The target was the U-box domain of Arabidopsis thaliana U-box domain-containing protein 26: QIPYHFRCPISLDLMSDPVTISTGQTYDRTSIDSWIAMGNTTCPVTRVALSDFTLIPNHTLRRLIQEWCVANRSN

The starting antibody Fv, numbered sequentially along each chain, was: VH: QVQLVQSGAEVKKPGASVKVSCKASGYNSNIGDINWVRQAPGQGLEWMGWITLRTGNTNYAQKVQGRVTMTADTSTSTAYMDLRSLRSDDTAVYYCARTDYPPGFYVMSVWGQGTTVTVSS VL: DIVMTQTPLSLSVTPGQPASISCKSSQSLVIRGGYSDLYWYLQKPGQPPQLLIYKASNRFSGVPDRFSGSGSGTDFTLKISRVEAEDVGIYYCMQDLHNLATFGQGTKVEIK

In silico complex, binder last:
Amino acid sequence: QIPYHFRCPISLDLMSDPVTISTGQTYDRTSIDSWIAMGNTTCPVTRVALSDFTLIPNHTLRRLIQEWCVANRSN
Amino acid sequence: QVQLVQSGAEVKKPGASVKVSCKASGYNSNIGDINWVRQAPGQGLEWMGWITLRTGNTNYAQKVQGRVTMTADTSTSTAYMDLRSLRSDDTAVYYCARTDYPPGFYVMSVWGQGTTVTVSS
Amino acid sequence: DIVMTQTPLSLSVTPGQPASISCKSSQSLVIRGGYSDLYWYLQKPGQPPQLLIYKASNRFSGVPDRFSGSGSGTDFTLKISRVEAEDVGIYYCMQDLHNLATFGQGTKVEIK
């Protein structure tokens, strides 16, 4: 039921700290940090080489996820 | 868990084309990529290429460059491999394999059952 | 392309005895962080390949601990500490460096 845009492509879980990398793709911070720490130099979903390892917070997506969580609190 | 189901066996004449399908089922079927690997009778595995499911990026082995096109339809979670200008040495079992991202690695962890393509005159 | 060379191409093993398969690459497979981009697959008779080892030494989920991978750079080894009847098949090493995969020729393992 979680919208697919709110899931991290690596973990498949709801993102808690969405960050955008040099390819424009967004991941959960802990997942992409681990990906890079294990020696990978490509964007996971595009396989494009990363020009740098800068992680830019996606504040809009984080807010959308938080709003979704509040609206869908139940049982 | 993702499962991959491939289209059925094909018999083709030299010069024809074949299009093999690979349907992914499961919650995360549109994430990751699909690799195509073939195996001629009595021979080893030969990687043909991959396609990224989210973005449609492809990369092909040099041996089949120019004759192969890989596509994906995310609405049906199906990847396709179209091999043209078939020759008798294209006779093989063609496998699709899904790349998963266990923490920190690309791995071909899920494989289809294989599709036999026979090219005979 | 990176050439992957396996030795031996065939092994006949008494049940319960160890087996060892060598894989050599024509170029270094080291990536950032010191990992090697080397994988081992088993293809049992009549089945598609299945992943055993990723990044040279990491066992994939569900793979028995009698399988182990070692090596770095250009020289890699797969060891089976005690070969069982279910281990028969063809073992392939594979590299995936630079988004272009290549397989070794395969090593057929049989029970003697």

All structures and changes in binding came from computation, not from measurement.

## Candidate 1: CDR-H1

Leucine in place of heavy-chain Asn28, with methionine in place of Ile31, was predicted to leave the stability of the complex about the same. Both positions kept their packing on target Leu12, and position 31 also kept target Pro9. Leu28 additionally reached target Arg7 and Met31 reached target Tyr4, but this wider contact brought no evident benefit. The starting design remained the parent.

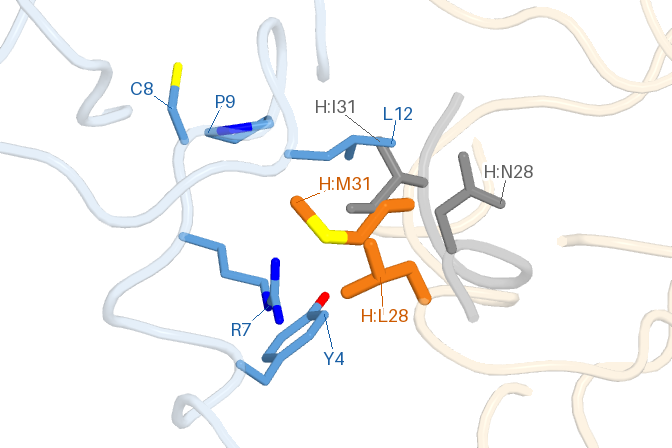
Leucine and methionine in place of heavy-chain Asn28 and Ile31, with old side chains gray, new ones orange and target residues, including Tyr4, Arg7, Pro9 and Leu12, blue. Only one of the repeated predictions is pictured each time, with dashes for its possible hydrogen bonds; the text follows the consensus of the predictions, so the two can differ.

## Candidate 2: CDR-H1

Aspartate in place of heavy-chain Tyr27 and isoleucine in place of Asp33 were predicted to destabilize the complex. Tyr27 had packed against and hydrogen-bonded to target Arg7, while Asp33 had formed a salt bridge with target Arg47. The candidate could not be placed reliably, but isoleucine's inability to pair with arginine offered one explanation.

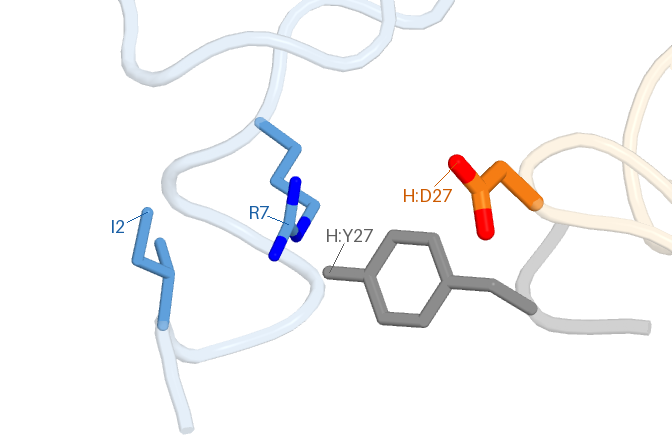
Aspartate in place of heavy-chain Tyr27, with target Ile2 and Arg7.

## Candidate 3: CDR-H2

With leucine in place of heavy-chain Trp50 and phenylalanine in place of Thr55, the prediction was a more stable complex. The phenyl ring rested on target Gln25, Val45 and Thr46, which threonine had only grazed. Covering this partly nonpolar patch may have outweighed the reduced contact of position 50 with target Arg47 and the separation of heavy-chain Tyr27 from target Arg7. This candidate became the parent.

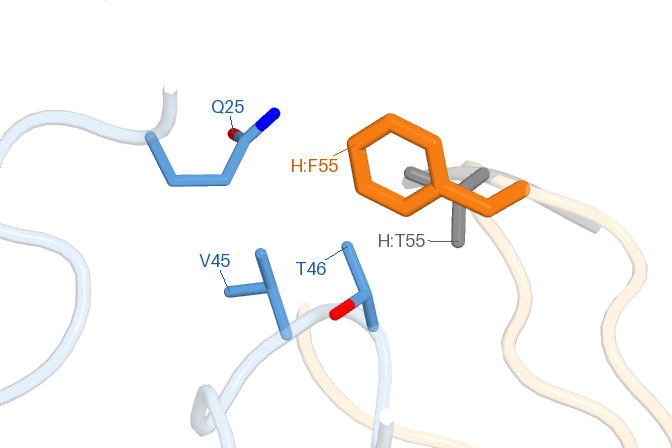
Phenylalanine in place of heavy-chain Thr55, with target Gln25, Val45 and Thr46.

## Candidate 4: CDR-L1

Glutamine in place of light-chain Arg32 and arginine in place of Tyr35 were predicted to destabilize the complex severely. Arg32 had hydrogen-bonded to the backbone of target Ile36 and lain against Gly39, Thr41 and Phe53, while Tyr35 had covered target Met38. No dependable structure emerged, although a charged side chain plausibly suited that methionine less than a ring did.

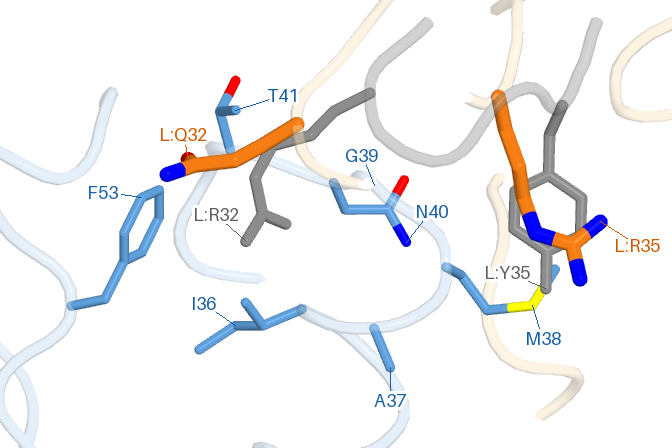
Glutamine and arginine in place of light-chain Arg32 and Tyr35, with target Ile36 to Thr41 and Phe53.

## Candidate 5: CDR-H3

Phenylalanine in place of heavy-chain Pro102, with arginine in place of Pro103, gave a large predicted destabilization. Pro102 had merely brushed target Ile10 and Leu12, and Pro103 target Met38, so the old contacts did not explain the loss. The new binding geometry was uncertain, leaving crowding or an altered loop shape as possibilities.

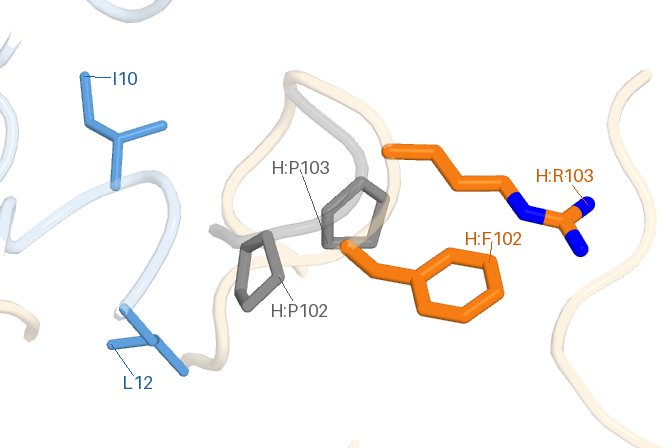
Phenylalanine and arginine in place of heavy-chain Pro102 and Pro103, overlaid on the parent's pose with target Ile10 and Leu12.

## Candidate 6: CDR-H1, H3 and L1

Serine in place of heavy-chain Asp33, leucine in place of heavy-chain Tyr101 and arginine in place of light-chain Tyr35 were together predicted to destabilize the complex greatly. The original residues had supplied, respectively, the salt bridge to target Arg47, broad packing around target Trp35 and Pro44, and contact with target Met38. With no trustworthy model, the loss could not be apportioned.

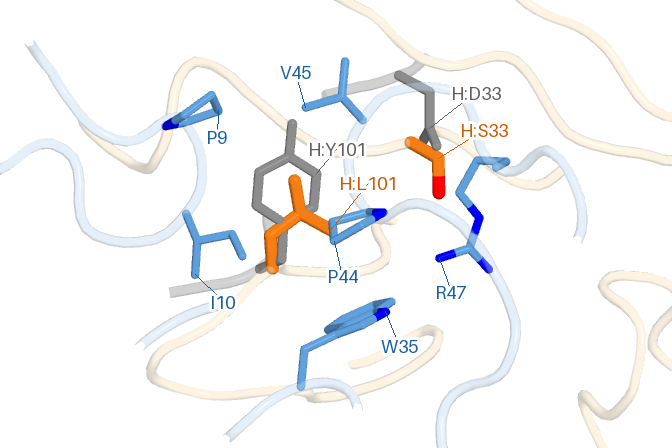
Serine and leucine in place of heavy-chain Asp33 and Tyr101, with target Trp35, Pro44 and Arg47.

## Candidate 7: CDR-H1, H2 and H3

Three heavy-chain swaps, tryptophan in place of Tyr27, glutamate in place of Arg54 and isoleucine in place of Pro103, were predicted to stabilize the complex. Neither Tyr27 nor Arg54 had engaged the target consistently in the parent. Trp27 now packed against target Arg7 and Leu12, and Glu54 hydrogen-bonded to target Tyr4. These gains probably mattered more than Ile103, which made no lasting contact. All three were carried forward.

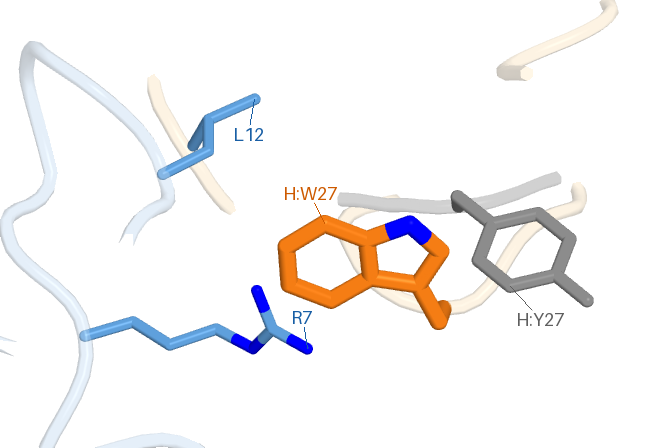
Tryptophan in place of heavy-chain Tyr27, with target Arg7 and Leu12.

## Candidate 8: CDR-H1 and L1

Tyrosine in place of heavy-chain Ile31, glutamine in place of heavy-chain Asp33 and valine in place of light-chain Tyr35 were predicted to destabilize the complex sharply. Tyr31 added packing on target Pro9, but the short valine scarcely reached target Met38. Gln33 hydrogen-bonded to target Arg47, whose salt bridge passed to light-chain Asp96. That arrangement may have been a poor substitute, though heavy-chain Trp27 also lost target Arg7.

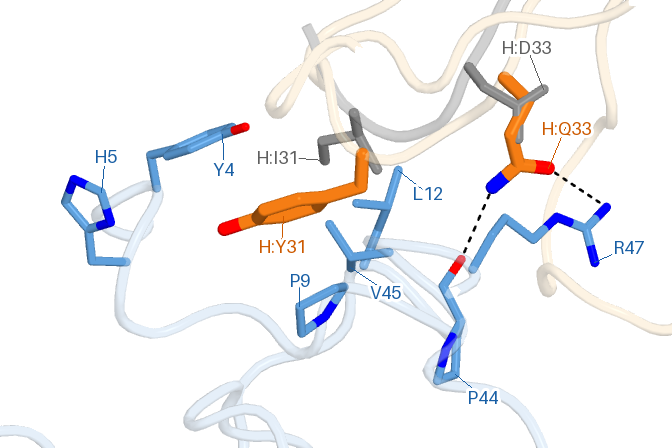
Tyrosine and glutamine in place of heavy-chain Ile31 and Asp33, with target Tyr4, Pro9, Pro44 and Arg47.

## Candidate 9: CDR-H2

For glutamine in place of heavy-chain Leu50 and isoleucine in place of Glu54, the predicted complex was far less stable. Gln50 still lay against target Arg47, whereas Ile54 exchanged the hydrogen bond to target Tyr4 for packing on Val45 and Thr46. It may have competed there with heavy-chain Phe55, which lost target Gln25.

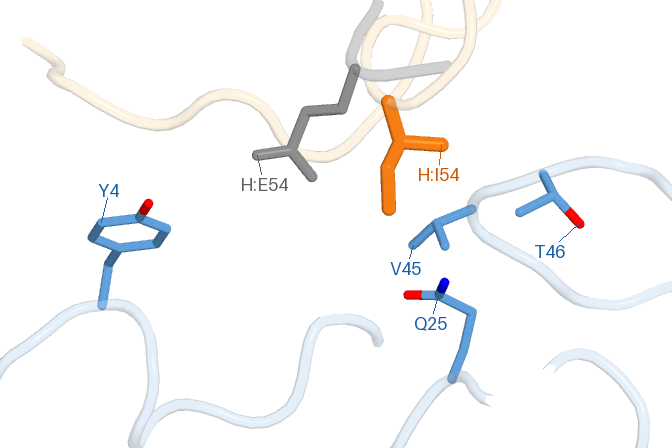
Isoleucine in place of heavy-chain Glu54, with target Tyr4, Gln25, Val45 and Thr46.

## Candidate 10: CDR-H3

Valine in place of heavy-chain Pro102 and tyrosine in place of Gly104 were predicted to stabilize the complex. Tyr104 preserved glycine's backbone hydrogen bond to target Asn40 and laid its ring against Ile10, Ser31, Ser34 and Trp35. Val102 only skimmed target Ile10 and Leu12, so the new cover over the target helix seemed the likelier cause. Both swaps entered the parent.

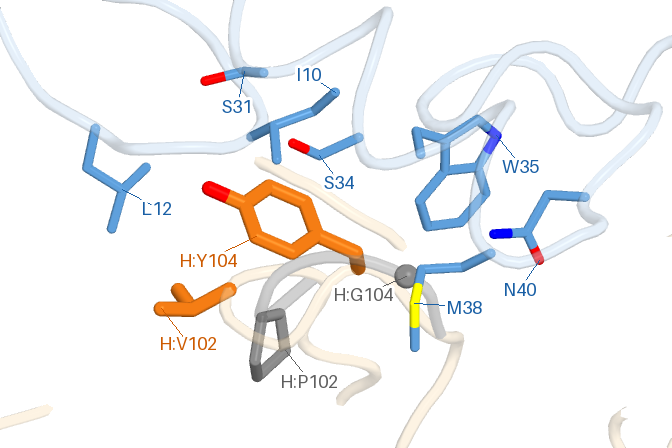
Valine and tyrosine in place of heavy-chain Pro102 and Gly104, with target Ile10, Ser31, Ser34 and Trp35.

## Candidate 11: CDR-H3

Methionine in place of heavy-chain Tyr101, with threonine in place of Phe105, yielded a predicted stabilization, and both were retained. Met101 kept target Trp35 and Pro44 but gave up Ile10, Val45 and the hydrogen bond to the Pro44 backbone. Position 105 stayed marginal. Light-chain Lys55 gained a hydrogen bond to target Asn40, but the contacts did not clearly explain the improvement.

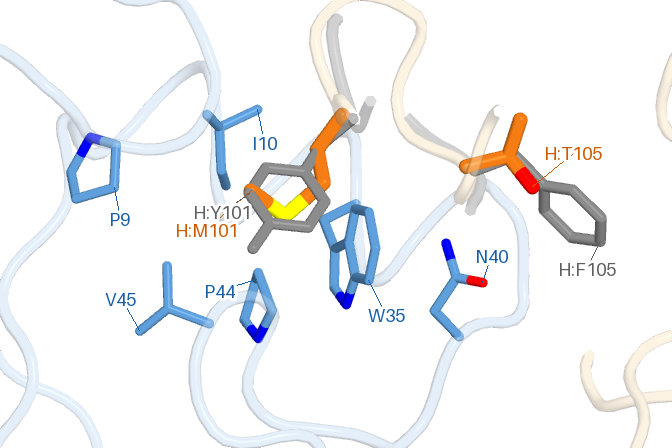
Methionine and threonine in place of heavy-chain Tyr101 and Phe105, with target Trp35, Asn40 and Pro44.

## Candidate 12: CDR-H2 and H3

Valine in place of heavy-chain Glu54 and phenylalanine in place of Thr99 were predicted to destabilize the complex strongly. Position 99 hardly met target Arg47 before or after. Like isoleucine earlier, Val54 left target Tyr4 for Val45 and Thr46, while heavy-chain Phe55 lost target Gln25 and Val45, again suggesting competition for one patch.

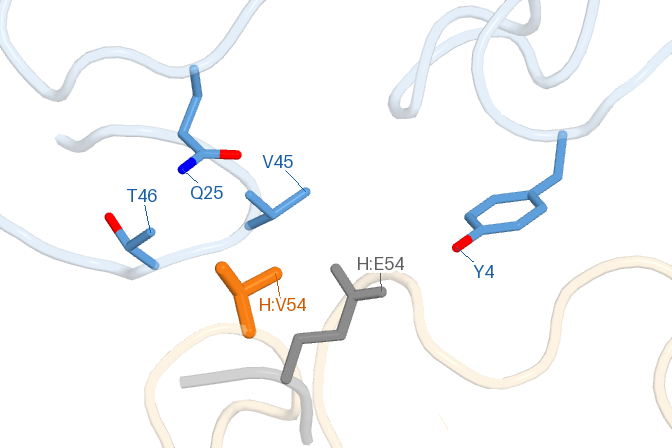
Valine in place of heavy-chain Glu54, with target Tyr4, Gln25, Val45 and Thr46.

## Candidate 13: CDR-L1 and framework

With glutamine in place of light-chain Arg32 and phenylalanine in place of light-chain Tyr54, predicted stability fell steeply. Gln32 settled on target Ala37, Met38 and Gly39, apparently lacking arginine's reach to Thr41, Phe53 and the Ile36 backbone. Phe54 lost a faint contact with target Met38, and heavy-chain Trp27 came away from target Arg7 and Leu12.

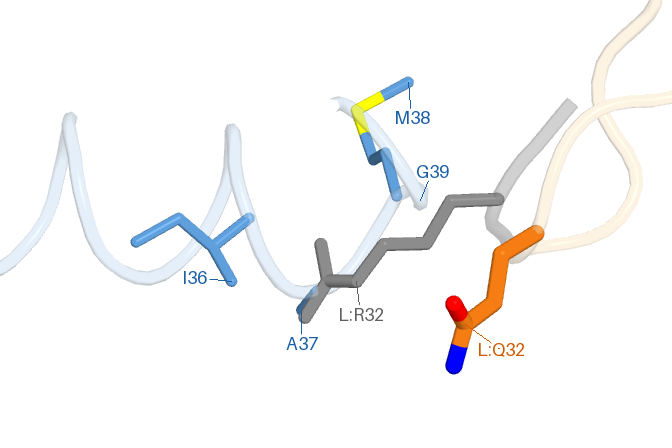
Glutamine in place of light-chain Arg32, with target Ile36 to Gly39 and the parent overlaid on the new pose.

## Candidate 14: CDR-H1 and H3

Tryptophan in place of heavy-chain Asp33 and phenylalanine in place of Val102 were predicted to destabilize the complex greatly. Asp33 had paired with target Arg47, and Val102 had by now settled against target Ser11 and Leu12. No reliable arrangement was found, and either lost charge or added bulk could have been responsible.

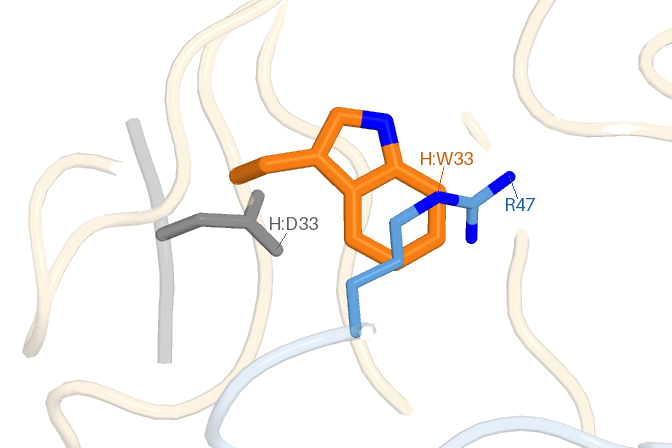
Tryptophan in place of heavy-chain Asp33, with target Arg47.

## Candidate 15: CDR-H2 and H3

Valine in place of heavy-chain Phe55 and proline in place of Tyr104 lowered the predicted stability of the complex. Val55 retained only target Thr46, and Pro104 only target Met38 and the backbone hydrogen bond to Asn40. New packing elsewhere apparently did not make up for the two rings.

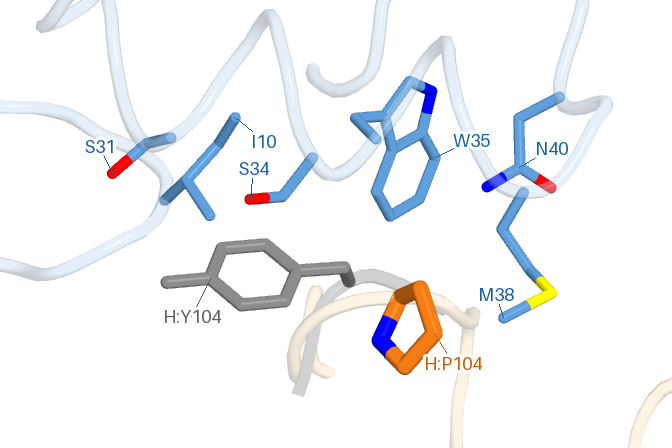
Proline in place of heavy-chain Tyr104, with target Ile10, Trp35, Met38 and Asn40.

## Candidate 16: CDR-H2 and H3

Proline in place of heavy-chain Leu50, with leucine in place of Tyr104, was predicted to destabilize the complex severely. Leu104 stayed on the target helix but lost Ile10 and Ser31. Pro50 still met target Arg47, yet light-chain Asn99 lost its hydrogen bond to that residue's backbone, and heavy-chain Trp27 left target Arg7 and Leu12, suggesting a wider shift.

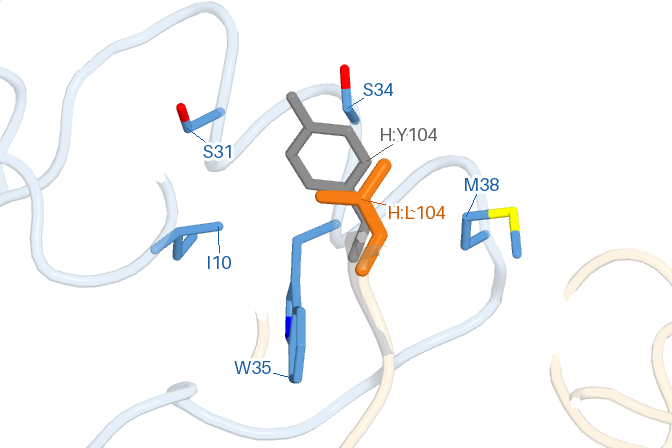
Leucine in place of heavy-chain Tyr104, with target Ile10, Ser31, Ser34, Trp35 and Met38.

## The resulting design

Candidate 11 was the best overall, with a complex predicted to be far more stable than the starting one. It combined the heavy-chain swaps of candidates 3, 7, 10 and 11: VH: QVQLVQSGAEVKKPGASVKVSCKASGWNSNIGDINWVRQAPGQGLEWMGLITLEFGNTNYAQKVQGRVTMTADTSTSTAYMDLRSLRSDDTAVYYCARTDMVIYTYVMSVWGQGTTVTVSS VL: DIVMTQTPLSLSVTPGQPASISCKSSQSLVIRGGYSDLYWYLQKPGQPPQLLIYKASNRFSGVPDRFSGSGSGTDFTLKISRVEAEDVGIYYCMQDLHNLATFGQGTKVEIK

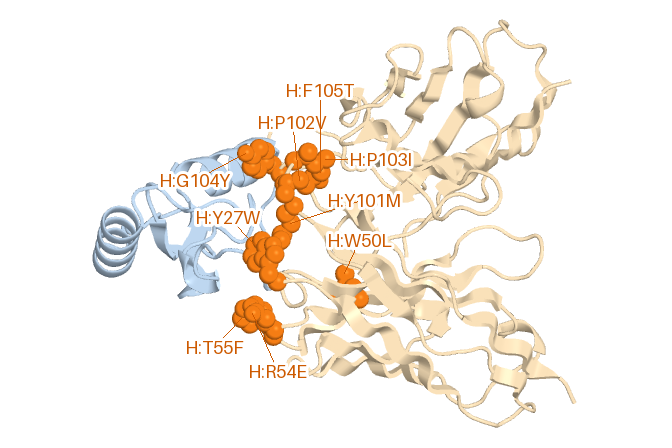
The whole final complex, with the target pale blue, the binder pale orange and side chains differing from the start as orange spheres.

Because swaps were never tested singly, the preference at each position remained an inference. The predictions favored surrounding target Arg47 with a carboxylate at heavy-chain position 33, packing from heavy-chain Leu50, Thr52 and Tyr106, and hydrogen bonds from light-chain Asn99. They also favored heavy-chain aromatics on three target patches: Trp27 on Arg7 and Leu12, Phe55 on Gln25, Val45 and Thr46, and Tyr104 on Ile10 and the helix around Trp35. Methionine sufficed at heavy-chain position 101, and Glu54 offered a hydrogen-bond partner for target Tyr4. In the light chain, the preferred residues were a long Arg32 reaching target Phe53 and an aromatic Tyr35 on target Met38.

The predictions disfavored candidates that replaced either of those two light-chain residues or, in the heavy chain, removed the charge at 33, put branched hydrophobic residues at 54, placed phenylalanine at 102, or traded the rings at 55 and 104 for smaller side chains.